The target is a dinitrogenase iron-molybdenum cofactor biosynthesis domain-containing protein.

Target sequence: MKIAIASEGKNLDSEISKRGGRAPYYFIFESKKLVETIKNPFASGSGGAGFSVAYMLAEKNVKLVVAGKVGGNMESALKEKGINFREESNKKVEEVI

Starting nanobody, numbered sequentially along the chain: EVQLVESGGGLVQAGGFLRLSCELRGSKLRLYAMAWFRQAPGKEREFVAGMTADGSTEEFVKGRFTISRDNAKSTVYLQMSSLKPEDTAIYFCARYGGPNEPFFAEDVVYWGRGTQVTVSS

The predicted pose of the binder on its target:
Amino acid sequence: MKIAIASEGKNLDSEISKRGGRAPYYFIFESKKLVETIKNPFASGSGGAGFSVAYMLAEKNVKLVVAGKVGGNMESALKEKGINFREESNKKVEEVI
Amino acid sequence: EVQLVESGGGLVQAGGFLRLSCELRGSKLRLYAMAWFRQAPGKEREFVAGMTADGSTEEFVKGRFTISRDNAKSTVYLQMSSLKPEDTAIYFCARYGGPNEPFFAEDVVYWGRGTQVTVSS
């Protein structure tokens, strides 16, 4: 099962991002192994980041998103794609893997 | 707080061997690429050996130095053999920010304080 973790930085001891759709980075893990680091192409664009990120993660076969906060647009897009989410506050990426 | 604690340095005769240890505290070793660097007086810090989180290694000192790790002990090792006077330096443990790195010094996230290795003729 692939898990995406929203991150404020490119290091695994970075804070989990409170911006589920506009996190600077996403880490994709499978079986506790990092398989991809994504620099979010939608982090600073106009509206729709939550939809765009959810669709991007769906294309990568992600089944769970971990972020500090998941906004309504992103939540709706994740549900449409059958992707669950879990909110984790005040933690580093390494603490949830 | 993340700390790297090196040990195992000292004085050794040429042709001898030494094993350096580096304990990573406050972090999960299995997630990170790790490396050893060294710095001789008056020289720049130079790469010695590195290991990715999944066990791939790169070494600069041909066939004499071997990096290894023990995730259960949160410890990285540098096995040094056939030591030469030119190996005399302070040896530094380095942790990167993720599991795979090109082992550049400028990308190191945490440095240890270093352990002195002195090789006498």

All structures and binding effects here are computed, not observed in experiments.

Let's talk about Y32L with G97A. The binder's Y32 rests against target L12 and hydrogen bonds to E94 and the D13 backbone, while binder G97 makes a backbone-to-backbone hydrogen bond with L12. The pair is predicted to hurt binding badly, and the variant can't be placed reliably on the target. Leucine lacks tyrosine's hydroxyl, and alanine's methyl may crowd the close backbone approach. Either could be responsible.

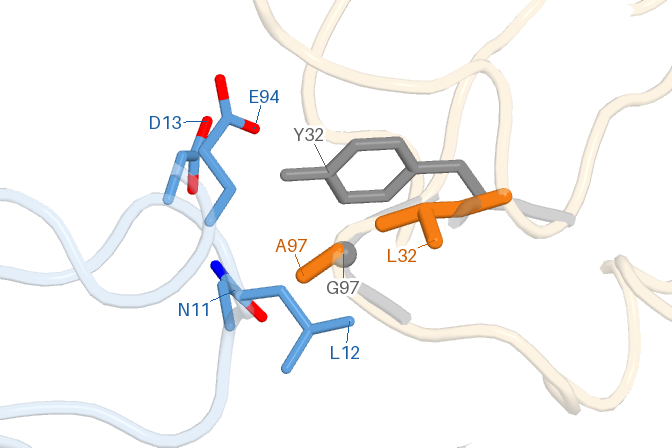
Y32L and G97A overlaid on the earlier pose near L12, D13 and E94, with old side chains gray, new ones orange and target residues blue. Only one of the repeated predictions is pictured each time, with dashes for its possible hydrogen bonds; the discussion ignores those that don't recur across predictions.

Still on the starting design, L31V shortens a side chain lying against target E94 and I97, and Y32A removes the tyrosine that reaches L12, D13 and E94. These two in the binder: likely much poorer than the best design so far. No trustworthy pose emerges, plausibly because shrinking both neighbors strips too much surface from CDR1.

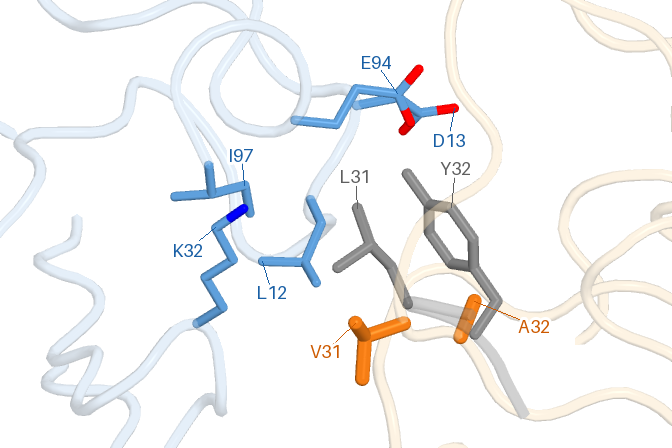
L31V and Y32A overlaid on the earlier pose, with target L12, D13, E94 and I97.

Next come R30F, P99I and V109L. Binder R30 hydrogen bonds to the target's I97 backbone, close to the similarly charged K32. P99 sits against target L34, and V109 grazes N11. If I had to sum up the prediction, it'd be "much worse", with the binding mode uncertain. Phenylalanine removes the charge conflict but can't supply arginine's hydrogen bond, and losing proline may loosen CDR3.

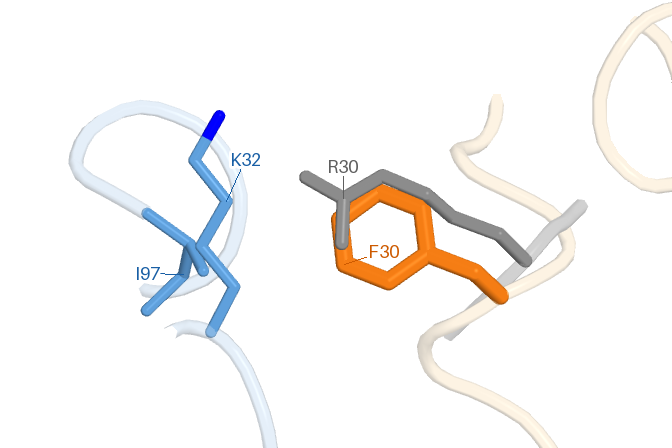
R30F beside target K32 and I97.

Let's talk about Y32H, D54Q and G98S. Besides the tyrosine's links to target L12, D13 and E94, these involve only light contacts, D54 with target K33 and G98 with L12. The set is expected to hurt binding. H32 keeps the E94 hydrogen bond but loses L12 and D13, Q54 makes no lasting contact, and S98 skims K10 and N11. Binder L31 and P99 pick up L12, and K28's backbone bonds to E94, but apparently this can't replace the larger ring's reach.

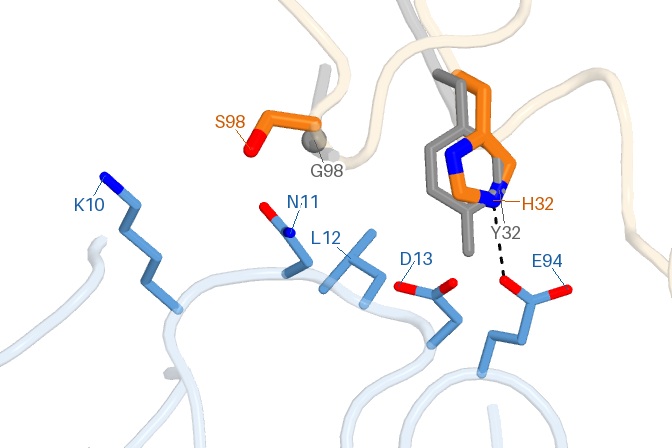
Y32H and G98S among target K10, N11, L12, D13 and E94.

S27T changes a serine hydrogen bonded to target E94, and V109M changes the valine grazing N11. This pair in the binder: likely far poorer than the best design so far. The model finds no convincing placement. Threonine keeps the hydroxyl and V109 is peripheral, so the contacts don't explain a drop this large.

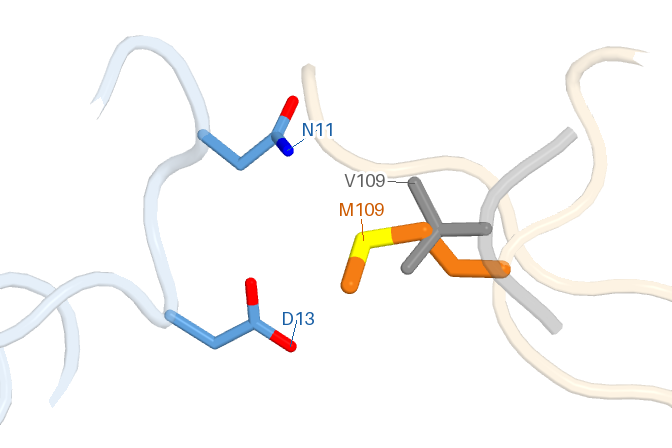
V109M next to target N11 and D13.

The next step combines T57Y, P102E and V109G. Binder T57 and P102 have no stable contact with the target, and V109 has only its brush with N11. In a word, the prediction is "worse". The pose is again uncertain. Trading away a proline and adding a glycine could make CDR3 floppier, though that is a guess.

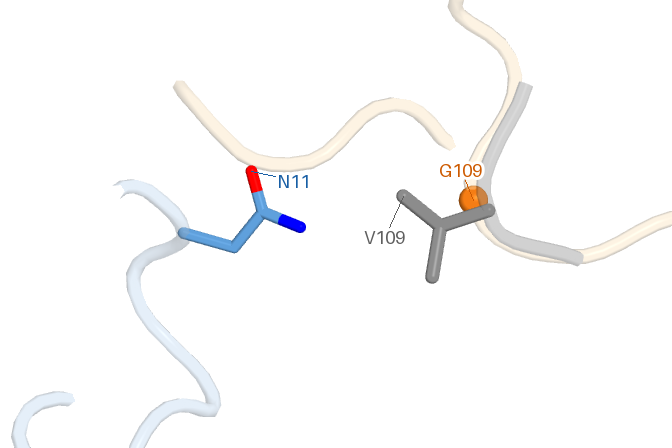
V109G next to target N11.

Let's talk about G98L with F104Y, both in CDR3. G98 only skims target L12, and F104 makes no consistent contact. Together they are predicted to help binding greatly. L98 now lies against target F27, binder P99 gains L12, and Y104 stays off the interface. My inference is that leucine covers a hydrophobic patch that glycine leaves open, although the edits aren't tested separately. Both carry forward.

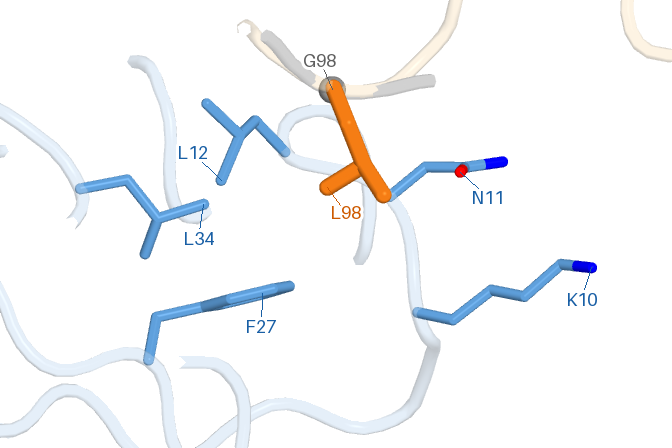
G98L with target K10, N11, L12, F27 and L34.

On that design come S27R, L29F and Y110K. Binder S27 hydrogen bonds to target E94, L29 has no regular contact, and Y110 just reaches D13. This trio in the binder: likely better than the best design so far. R27 forms a salt bridge with D13 and lies along target K92 despite their shared charge, while binder K28 settles against E94. Neither F29 nor K110 holds a contact, so the salt bridge is a plausible source of the gain, though indirect effects remain possible. All three carry forward.

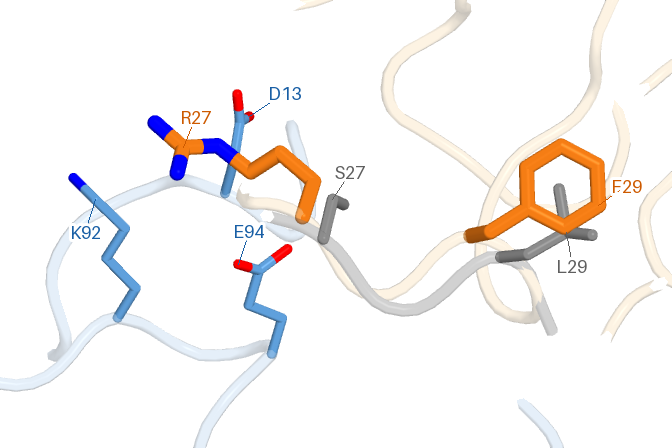
S27R and L29F with target D13, K92 and E94.

Now take L98R with V109L. In the updated design, L98 nestles against target L12 and F27, and V109 lightly meets N11 and D13. My one-word summary of the prediction is "worse". R98 hydrogen bonds to the target's K10 backbone and to T37, which it also leans on, and L109 presses against N11. Those gains seem not to repay the lost hydrophobic contact with L12 and F27.

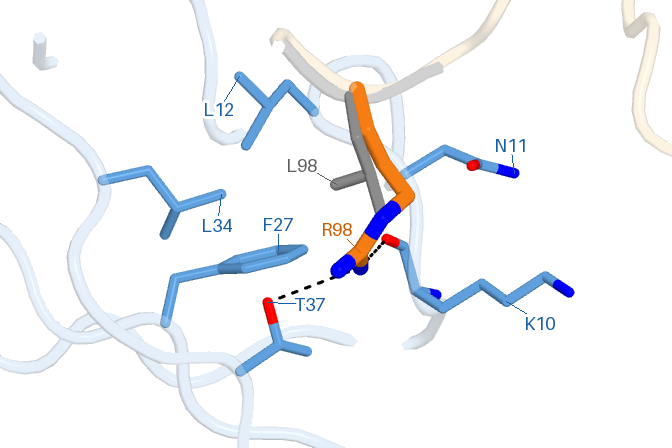
L98R among target K10, N11, L12, F27, L34 and T37.

Let's talk about G26R and G97L. Binder G26 sits at the fringe of target E94, and G97 pairs its backbone with that of L12. The edits are predicted to hurt binding severely, leaving no dependable pose. As with alanine earlier, a side chain at 97 may obstruct the backbone pairing, but both replacements come with another edit.

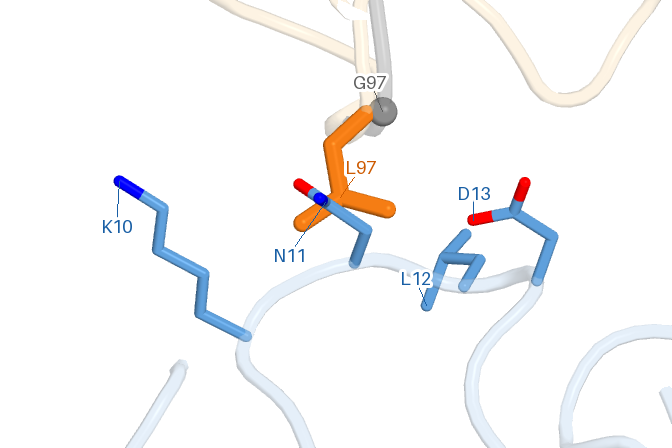
G97L overlaid on the earlier pose near target K10, N11, L12 and D13.

G26A alters that same fringe glycine, and L31G removes the leucine resting on target E94 and I97. These edits in the binder: likely much poorer than the best design so far. Neither new residue keeps a contact. Binder F29 now meets L12 and E94, but R27 loses its packing with K92, and K28 lets go of E94. That suggests CDR1 rearranges, perhaps because L31 normally seats it.

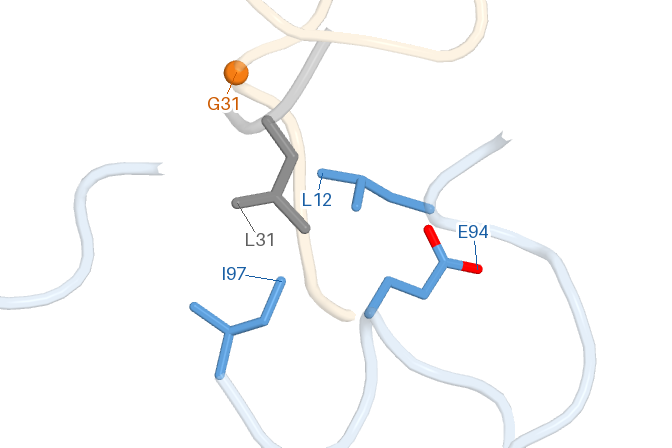
L31G with target L12, E94 and I97.

Next are K28Y and Y32R. Binder K28 hydrogen bonds to the backbones of target E94 and I97 and lies against E94, while Y32 spans L12, D13 and E94. Summed up, the prediction is "much worse". Y28 rests on E94 and E95 without lysine's hydrogen bonds, and R32 keeps only E94, through a salt bridge. Binder R27 also leaves K92, and R30 releases I97. A new charge pair seems a poor trade for that network.

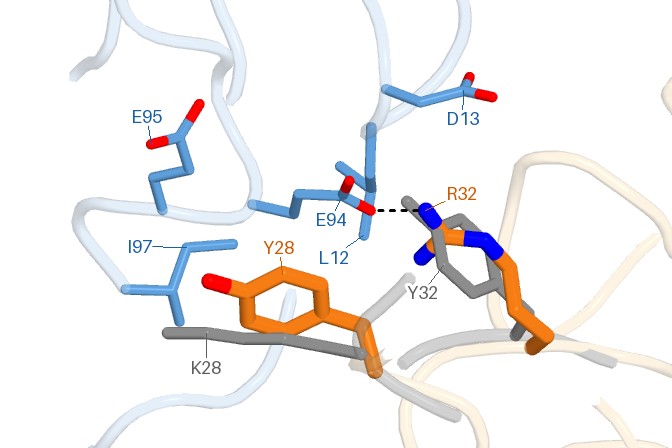
K28Y and Y32R with target L12, D13, E94, E95 and I97.

Let's talk about L31W with Y32K, replacing the leucine on target E94 and I97 and the tyrosine on L12, D13 and E94. They are expected to hurt binding a great deal, and the complex can't be modelled with confidence. Tryptophan may be too bulky here, and lysine, like the other replacements at 32, lacks tyrosine's combination of a broad ring and a hydroxyl.

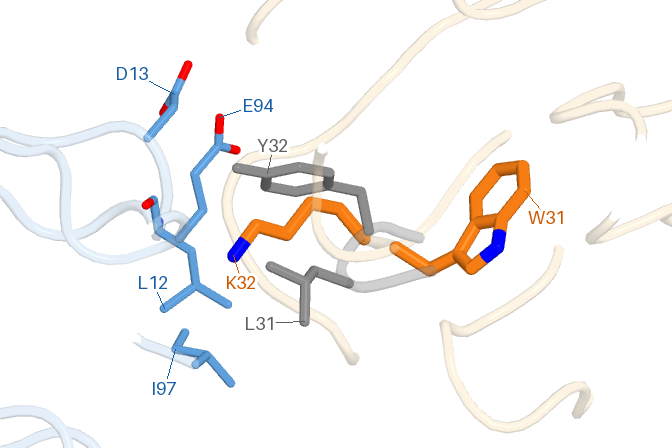
L31W and Y32K overlaid on the earlier pose near target L12, D13, E94 and I97.

R30K changes the arginine bonded to the target's I97 backbone, and R95N changes one that forms a salt bridge with D13. The two in the binder: likely far poorer than the best design so far. Both positions lose touch with the target, binder K28 drops its bond to I97, and R27 leaves K92. Asparagine is short and uncharged, and lysine may not reproduce arginine's hydrogen bonding geometry.

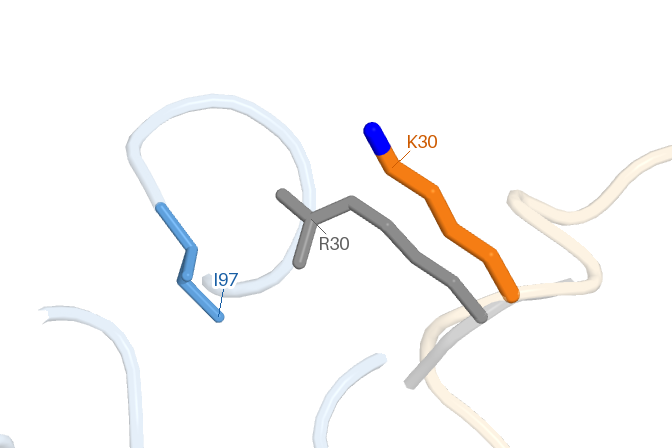
R30K beside target I97.

Then there's R27K with L31M. Binder R27 pairs with target D13 and lies along K92, and L31 contacts E94 and I97. If I had to give the prediction a word, it'd be "worse". K27 keeps the salt bridge and rests against D13, but stays near K92's charge without packing there. M31 keeps I97 and trades E94 for L12. Binder K28's backbone gains a bond to E94, while R30 loses I97. Shape appears to matter even when charge and hydrophobicity are preserved.

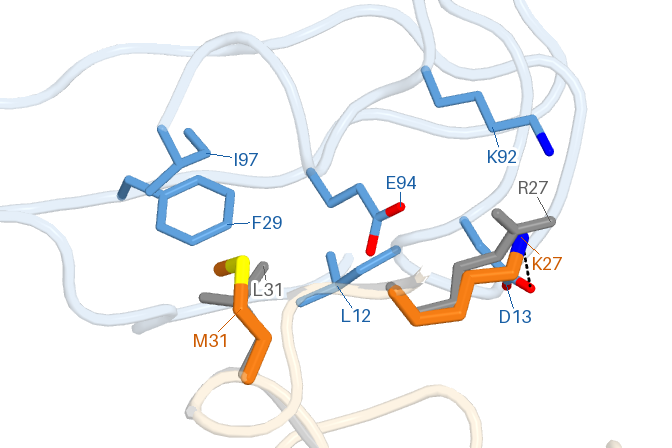
R27K and L31M with target L12, D13, K92, E94 and I97.

Let's talk about R27T and R30G, which remove the arginine at target D13 and K92 and the one at I97. This is predicted to hurt binding. T27 hydrogen bonds to E94, as the original serine does, G30 makes no stable contact, and binder K28 loses I97. Giving up both the salt bridge and the hold on I97 probably accounts for it.

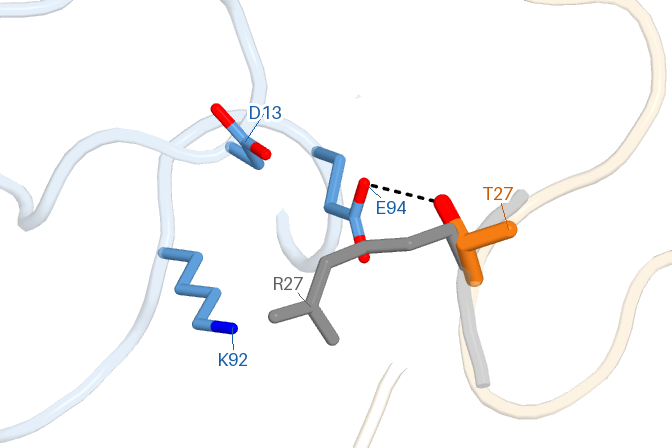
R27T with target D13, K92 and E94.

The best design overall carries S27R, L29F, G98L, F104Y and Y110K. It is predicted to bind far better than the start, with a confidently modelled interface.

Final sequence: EVQLVESGGGLVQAGGFLRLSCELRGRKFRLYAMAWFRQAPGKEREFVAGMTADGSTEEFVKGRFTISRDNAKSTVYLQMSSLKPEDTAIYFCARYGLPNEPFYAEDVVKWGRGTQVTVSS

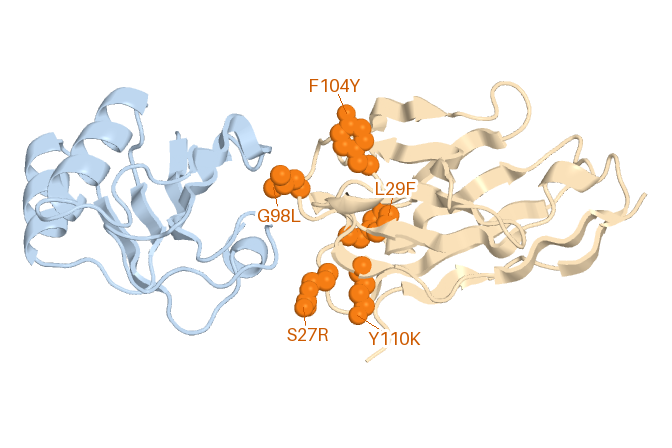
The whole final complex, with the target pale blue, the binder pale orange and side chains that differ from the start as orange spheres.

So what does this target want? The predictions favor hydrophobic cover for its L12, F27 and L34, supplied by leucine at binder position 98 and proline at 99, with glycine at 97 allowing a backbone bond to L12. They favor arginines at binder 27 and 95 to pair with target D13. Around target E94 and I97, they favor K28 and R30 as hydrogen bond donors to the backbone, a leucine-sized side chain at 31, and tyrosine at 32 to connect L12, D13 and E94.

Since every step changes several residues, these preferences are inferences. With that caveat, the predictions argue against adding a side chain at binder 97, putting a polar or charged residue at 98, resizing 31, replacing Y32, or assuming lysine can stand in for arginine at 27 or 30.